Scientist: The target is a DUF2147 domain-containing protein from Sphingomonadaceae, possibly just one domain of it, and the binder is a nanobody.

Target sequence: MAMGRLWAALALLATAANVPVPQPEGRQPQGLWLGPHNNVAVRTGPCGDRLCGWIVWADREAQADARDGGTARLVGTELLEDYRAEGKGQWRGTVFVPDLGRRFSSQISQLSPGQLRVKGCILGGLICKSQLWTRIERLPGQS

Starting nanobody: QVQLQESGGGLVQPGGSLRLSCAASGTDEPLFWMGWYRQAPGKERELVASILAGVITKYAESVEGRFTISRDNVKNTLYLQMNSLKPEDTAMYYCRDKDSGSWGQGTQVTVSS

Backbone model:
């Protein structure tokens, strides 16, 4: 029974495992990433000289939770907005949380070729929560 | 692992008030993202209100201005204050921890016209 906690999760994120694709140190963390509850996949890539991320797959419950927050079509939504490099393996930008229809300041840390830590904060950085996203090679359910 | 128990439902006249509570157990940490949902017979479950980090709230349009969601971090308890109740608020009300995906068992609210 998959419950749609992704968007709380995408504001504040945690762990899964997959086979990492090697990346040079300091490079933008580009690729396909699965959220910690296996219910949303995000493709990260360049948007100008920034890093962005778009939802490319979500399960039914995640889509229902997004509609509750005012996002009628979750797949295709830009989740990670305009991240700039902020040091070694660190990026700062804005995360959109569809379940709330709100944006928060965010940091991405690349912990390994196959793991990102995505951190979202509120109240000027006083309250923060992190998630681990895992690199994947194929979307869930692809044959 | 996270267990949720709702209470505070009942029968009330239109215009009345109720306060729902949702006690969380099975965790030592305050629940970060919580919500109240409701389901009337023959209808789909709908979000009523949610609260993130104890401070960021969202309400369904049908309840905004009448309902207030809040959280007590010490008791690890979620509340829904429901004022100016209407017959269309009649439903089973469920508490949900959006992080773990856990649901409570529900508490019935009946507003008789």
């Amino acid at each position: 029974m998959a419950m749609g906690r992704l968007w709380a999760a995408l504001a504040l994120l945690a762990t899964a495992a997959n086979v990492p694709v090697p990346q040079p140190e300091g490079r933008q963390p580009q690729g396909l990433w699965l959220g910690p509850h296996n219910n949303v996949a995000v493709r990260t890539g360049p948007c100008g000289d920034r890093l962005c991320g778009w939802i490319v797959w979500a399960d039914r419950e995640a889509q229902a939770d997004a509609r509750d927050g005012g996002t009628a079509r979750l797949v295709g939504t830009e989740l990670l907005e305009d991240y700039r490099a902020e040091g070694k393996g660190q990026w700062r930008g804005t995360v959109f949380v569809p379940d709330l229809g709100r944006r928060f300041s965010s940091q991405i840390s690349q912990l390994s070729p196959g793991q990102l830590r995505v951190k979202g904060c509120i109240l000027g950085g006083l309250i923060c929560k992190s998630q681990l996203w895992t690199r994947i090679e194929r979307l869930p359910g692809q044959s | 692992q996270v267990q949720l128990q709702e209470s505070g439902g009942g029968l009330v006249q239109p215009g009345g008030s109720l306060r729902l509570s949702c006690a969380a157990s099975g965790t030592d940490e305050p629940l970060f993202w919580m919500g109240w949902y409701r389901q009337a017979p023959g209808k789909e479950r709908e979000l009523v209100a949610s609260i993130l980090a104890g401070v960021i709230t969202k309400y369904a349009e049908s309840v905004e201005g009448r309902f207030t969601i809040s959280r007590d971090n010490v008791k690890n308890t979620l509340y829904l204050q429901m004022n100016s109740l209407k017959p269309e608020d009649t439903a089973m009300y469920y508490c949900r921890d959006k992080d773990s995906g856990s649901w409570g068992q529900g508490t019935q609210v009946t507003v008789s016209s």

Where is the site?

Colleague: It spans the target's helical Glu61, Asp65, Asp68 and Gly69, loop residues His37, Asn39, Asp99 and Leu100, and strand residues Arg102, Phe104, Ile122, Ile127 and Lys129. Numbering is sequential along each chain, with no antibody scheme. Every structure and outcome here is a computed prediction, untested by experiment.

Scientist: The starting nanobody is our working design. True or false: Lys58Tyr in CDR2 changes its predicted binding very little.

Colleague: False; it deteriorates sharply. Lys58 lies against the target's Gly69 and Leu100, and with tyrosine no reliable pose emerges. A rigid ring may not fit where a slender, flexible chain does.

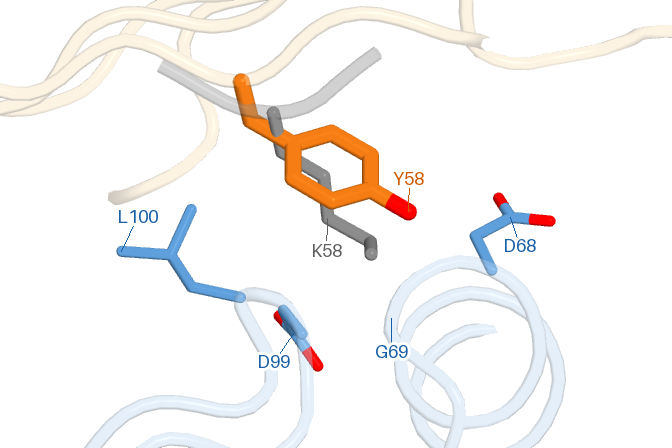
Lys58Tyr near the target's Gly69 and Leu100, with the old side chain gray, the new one orange and target residues blue. These views use one predicted model apiece and draw its polar contacts as dashes; the text counts only contacts that most of the models share.

Scientist: Tighter or looser binding after Arg96Lys with Asp99Ser, both in CDR3?

Colleague: Much looser, by prediction. The binder's Arg96 forms salt bridges with the target's Glu61 and Asp65, while its Asp99 pairs with the target's Lys129 and touches Arg5. The variant's placement is uncertain. Lysine keeps the charge but lacks arginine's forked tip, and serine is uncharged, so either could be responsible.

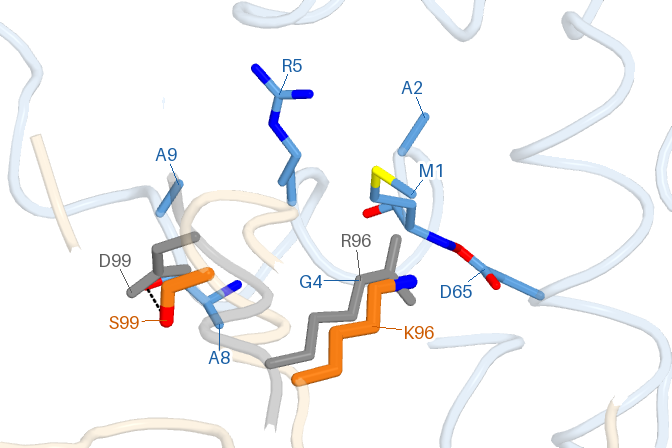
Arg96Lys and Asp99Ser, with the target's Arg5 and Asp65.

Scientist: Describe the change in affinity from Ser50Ala in CDR2 with Arg96Ile.

Colleague: Predicted affinity falls steeply, with no dependable pose. Ser50 only grazes the target's Leu100, whereas isoleucine cannot replace Arg96's salt bridges. I suspect the lost charge, though the changes aren't separated.

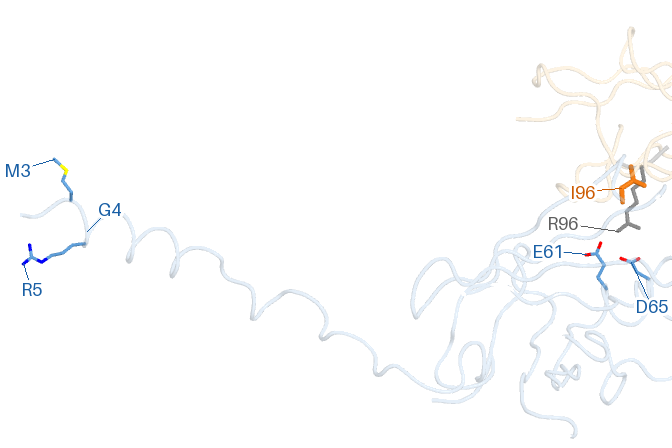
Arg96Ile, with the target's Glu61 and Asp65.

Scientist: What's the binding outcome of Lys98Leu in CDR3?

Colleague: A large predicted reduction. Lys98 pairs with the target's Asp99, and the leucine variant finds no convincing position. That acid probably needs a positive partner.

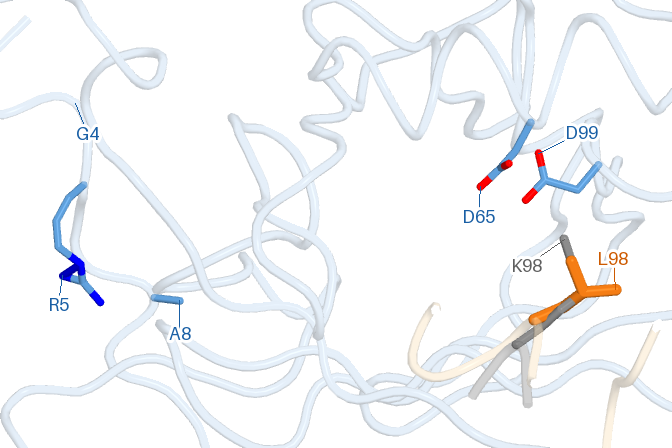
Lys98Leu, with the target's Asp65 and Asp99.

Scientist: Would Ser100Tyr in CDR3 be preferred over the working design?

Colleague: No; neither is predicted to bind better. Serine makes no lasting target contact, while tyrosine rests against the target's His37. That added contact brings no evident benefit, so serine stays.

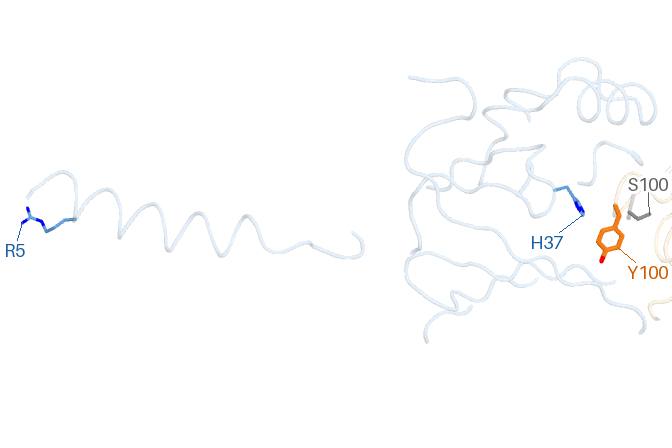
Ser100Tyr, with the target's Arg5 and His37.

Scientist: Is the variant with Lys98Ile and Asp99Glu a stronger binder or a weaker one?

Colleague: A far weaker one in the prediction, and its pose is unresolved. Isoleucine cannot pair with the target's Asp99 as lysine does. Glutamate keeps the charge facing the target's Lys129 but reaches further, and its own effect is unknown.

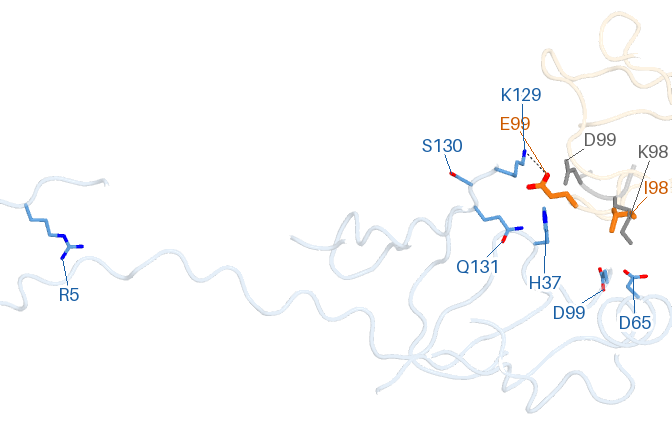
Lys98Ile and Asp99Glu, with the target's Asp99 and Lys129.

Scientist: True or false: Phe32Ser in CDR1 changes predicted binding very little.

Colleague: True. Phenylalanine leans on the target's Ile127 and Lys129; serine instead hydrogen-bonds to Lys129, and the pose shifts. The polar contact may offset the lost packing. The working design keeps Phe32.

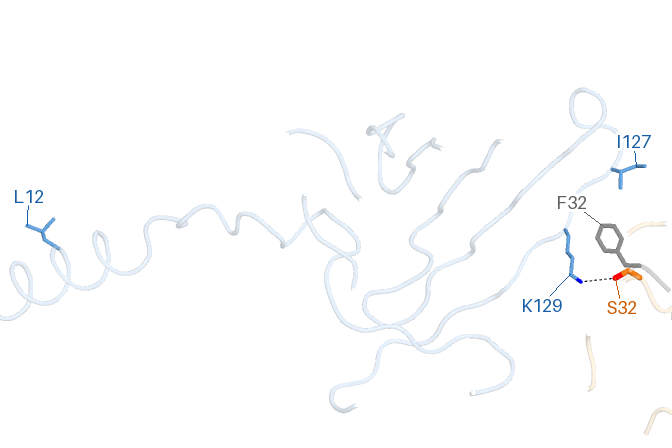
Phe32Ser, with the target's Ile127 and Lys129.

Scientist: Tighter or looser after Lys98Gln?

Colleague: Far looser, as modelled, with no trustworthy pose. Glutamine is polar but cannot form lysine's salt bridge to the target's Asp99. Together with the leucine result, this suggests the charge itself matters.

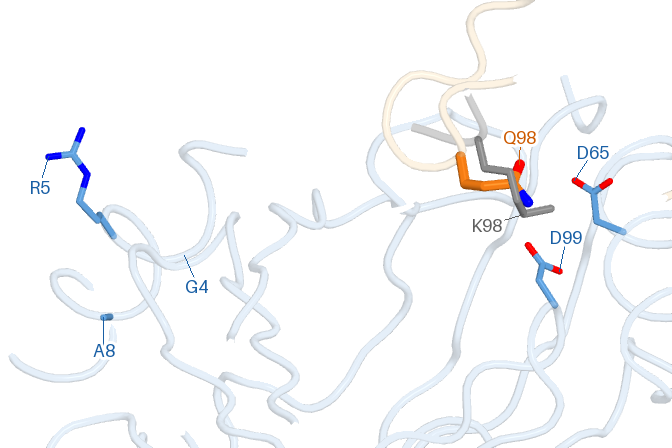
Lys98Gln, with the target's Asp65 and Asp99.

Scientist: What does Gly101Gln in CDR3 do to affinity?

Colleague: Predicted affinity rises. Glycine has no stable target contact, whereas glutamine settles against the target's His37, and the pose shifts. A long, neutral, polar side chain plausibly suits that histidine, though the repositioning may contribute. Gln101 joins the working design.

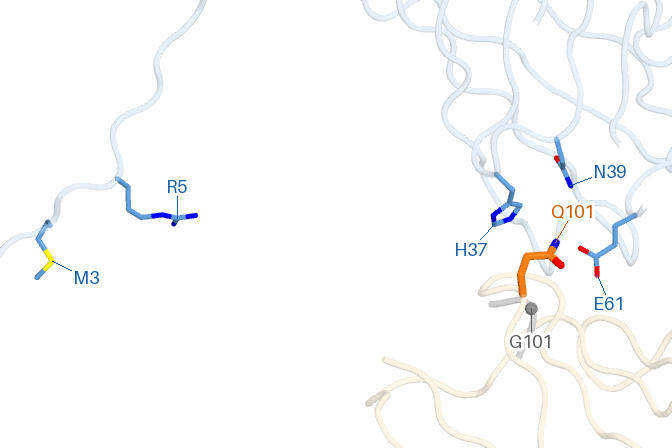
Gly101Gln, with the target's His37, Asn39 and Glu61.

Scientist: What's the outcome of Trp33Ile in CDR1 with Leu52Ala in CDR2?

Colleague: A large reduction in predicted binding. Trp33 covers the target's Val97, Asp99 and Leu100, but isoleucine reaches only Leu100. Leu52 brushes the target's Leu100 and Phe104, while alanine sits against Leu100 alone. The binder's Asp99 also loses its salt bridge to the target's Lys129. Shrinking both side chains may leave this patch poorly covered.

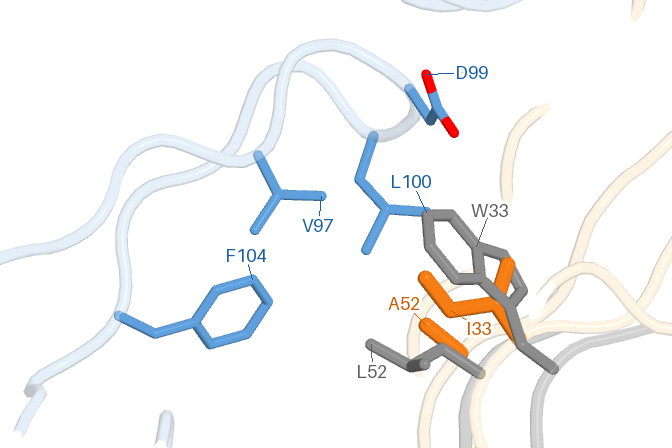
Trp33Ile and Leu52Ala, with the target's Val97, Asp99, Leu100 and Phe104.

Scientist: Would Ser100Gln be preferred over the working design?

Colleague: Yes, it is predicted to bind better, and it is carried forward. Unlike serine, glutamine reaches the target's His37, though only lightly. The binder's Lys98 now nestles against the target's Asp99, while its Phe32 leaves the target's Ile127. Tyrosine contacted His37 without benefit, albeit before Gln101 was present, so the gain may be indirect, through how CDR3 sits.

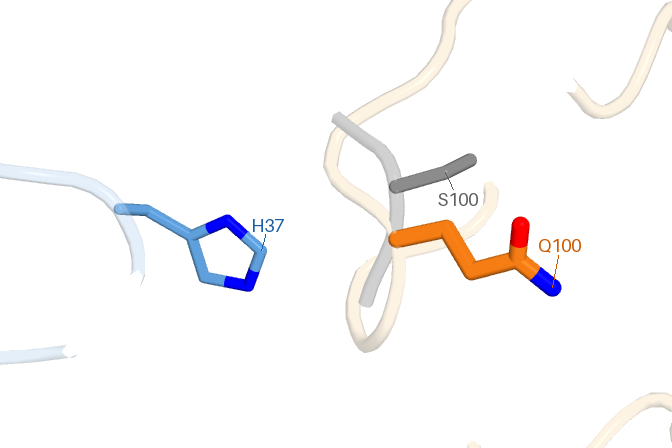
Ser100Gln, with the target's His37.

Scientist: Stronger or weaker with Phe32Pro and, in CDR2, Val55Leu?

Colleague: Much weaker, by prediction. Proline gives up Phe32's contact with the target's Lys129, while leucine reaches the target's Leu123, where valine had no steady partner. Since serine was tolerated at position 32, proline's backbone constraint is a likelier culprit than the missing ring, but Leu55 could also be responsible.

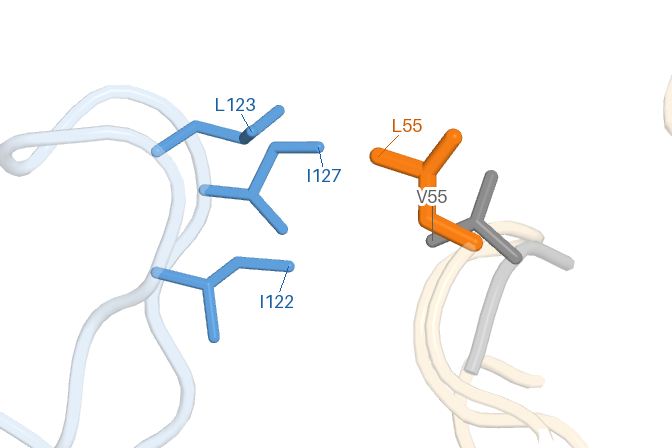
Val55Leu, with the target's Ile122, Leu123 and Ile127.

Scientist: True or false: Ile56Lys in CDR2 changes predicted binding very little.

Colleague: False; it deteriorates greatly, and the pose becomes uncertain. Ile56 fits against the target's Arg102, Phe104 and Ile122. Lysine would bring a positive charge to a largely hydrophobic patch beside an arginine, probably a poor match on both counts.

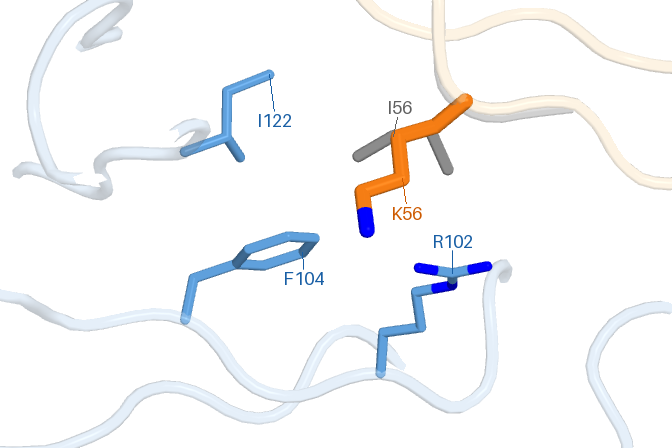
Ile56Lys laid onto the earlier design's pose, with the target's Arg102, Phe104 and Ile122.

Scientist: Tighter or looser after Ala53Gly in CDR2?

Colleague: Neither, really, in the prediction. Alanine rests on the target's Ile127, while glycine just skims Ile122 and Ile127, and the binder's Lys58 loses touch with the target's Gly69. The methyl group seems to contribute little, but Ala53 stays.

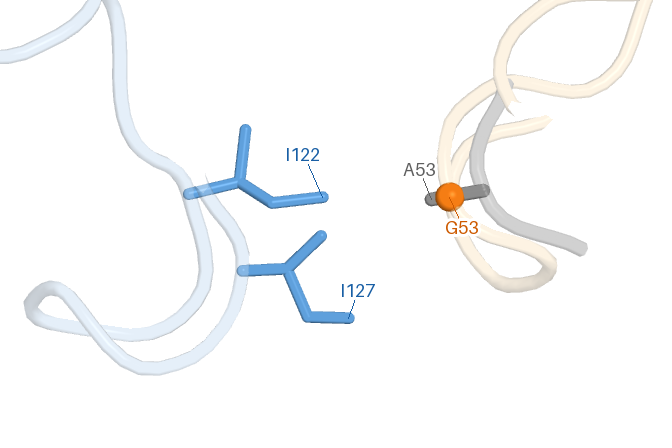
Ala53Gly, with the target's Ile122 and Ile127.

Scientist: Describe the effect of Trp33Arg on affinity.

Colleague: Predicted affinity falls a long way. Arginine trades tryptophan's broad coverage of the target's Val97, Asp99 and Leu100 for a salt bridge to that aspartate. The binder's Lys98 loses its hold on the same residue and a salt bridge to the target's Asp65, and Ala53 leaves the target's Ile127. New contacts elsewhere, including Gln101 with the target's Glu61, don't compensate. Arginine may be competing with Lys98.

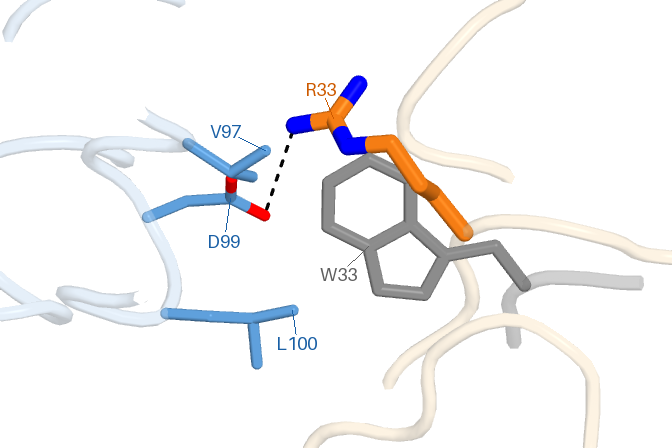
Trp33Arg, with the target's Val97, Asp99 and Leu100.

Scientist: What's the outcome of Ser50Gly with Arg96Gln?

Colleague: A large predicted reduction, with no reliable placement. Glycine removes a side chain that scarcely meets the target's Leu100, and glutamine removes the charge facing the target's Glu61 and Asp65. Every Arg96 replacement so far fares badly, though always alongside another change.

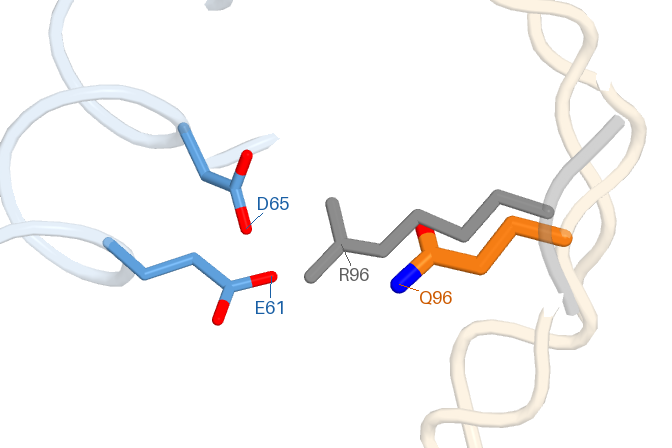
Arg96Gln, with the target's Glu61 and Asp65.

Scientist: Would Phe32Asp with Ile56Phe be preferred?

Colleague: No, the working design is predicted to bind far better. Aspartate turns Phe32's contact with the target's Lys129 into a salt bridge. Phe56 keeps the target's Arg102 and Ile122 but loses Phe104. The pose shifts, and the binder's Asp99 loses a backbone hydrogen bond to the target's His37. The ring may be too bulky, or the new acid may pull the binder out of place.

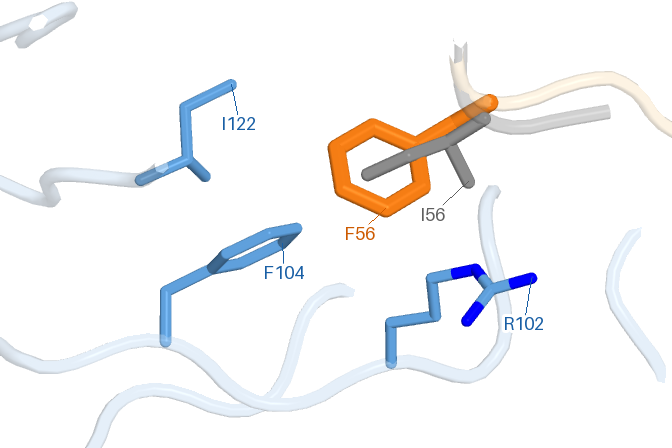
Ile56Phe, with the target's Arg102, Phe104 and Ile122.

Scientist: Stronger or weaker with Trp33Phe and Ser50Leu?

Colleague: Stronger, as predicted, and both enter the working design. Phenylalanine gives up the target's Val97 but keeps Asp99 and Leu100, and leucine sits firmly against Leu100 where serine only grazed it. The binder's Lys58 also gains contact with that leucine, while its Ile56 leaves the target's Arg102. The smaller ring and larger neighbour may enclose the target's Leu100 better, though neither change can be credited alone.

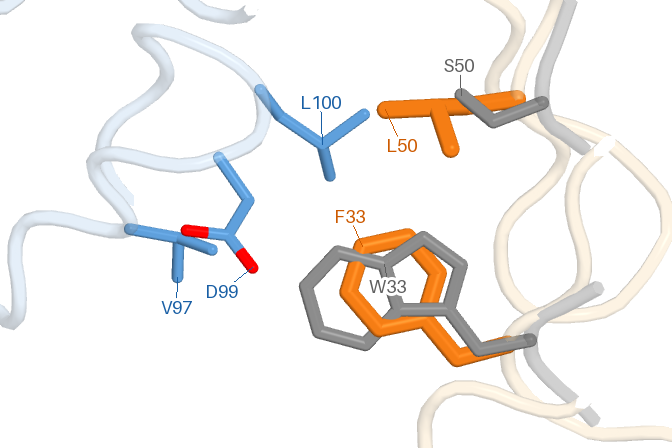
Trp33Phe and Ser50Leu, with the target's Val97, Asp99 and Leu100.

Scientist: Which design is best overall?

Colleague: The one from that step, carrying Trp33Phe, Ser50Leu, Ser100Gln and Gly101Gln. It is predicted to bind far better than the start, with a confidently modelled interface.

Final sequence: QVQLQESGGGLVQPGGSLRLSCAASGTDEPLFFMGWYRQAPGKERELVALILAGVITKYAESVEGRFTISRDNVKNTLYLQMNSLKPEDTAMYYCRDKDQQSWGQGTQVTVSS

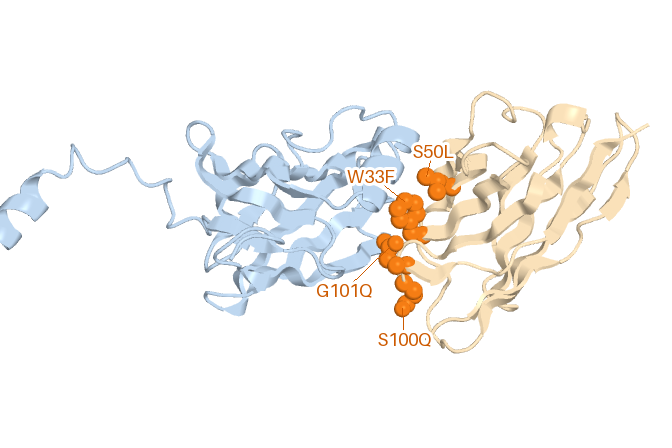
The whole final complex, with the target pale blue, the binder pale orange and side chains that differ from the start as orange spheres.

Scientist: So what does this target want from a binder?

Colleague: The predictions favor charge pairing from CDR3: Lys98 against the target's Asp65 and Asp99, Arg96 against its Glu61 and Asp65, and the binder's Asp99 against its Lys129. The evidence is clearest for Lys98, which was changed alone. They also favor glutamines at binder positions 100 and 101, near the target's His37.

Around the target's Leu100, they favor an aromatic ring at binder position 33, with Leu50, Leu52 and the slender Lys58. The binder's Ile56 suits the target's hydrophobic Phe104 and Ile122, while serine at 32 and glycine at 53 are tolerated.

They argue against removing the CDR3 charges, putting a positive charge at binder position 33 or 56, or placing tyrosine at 58. A new salt bridge is no assurance of better predicted binding when existing contacts are lost along the way.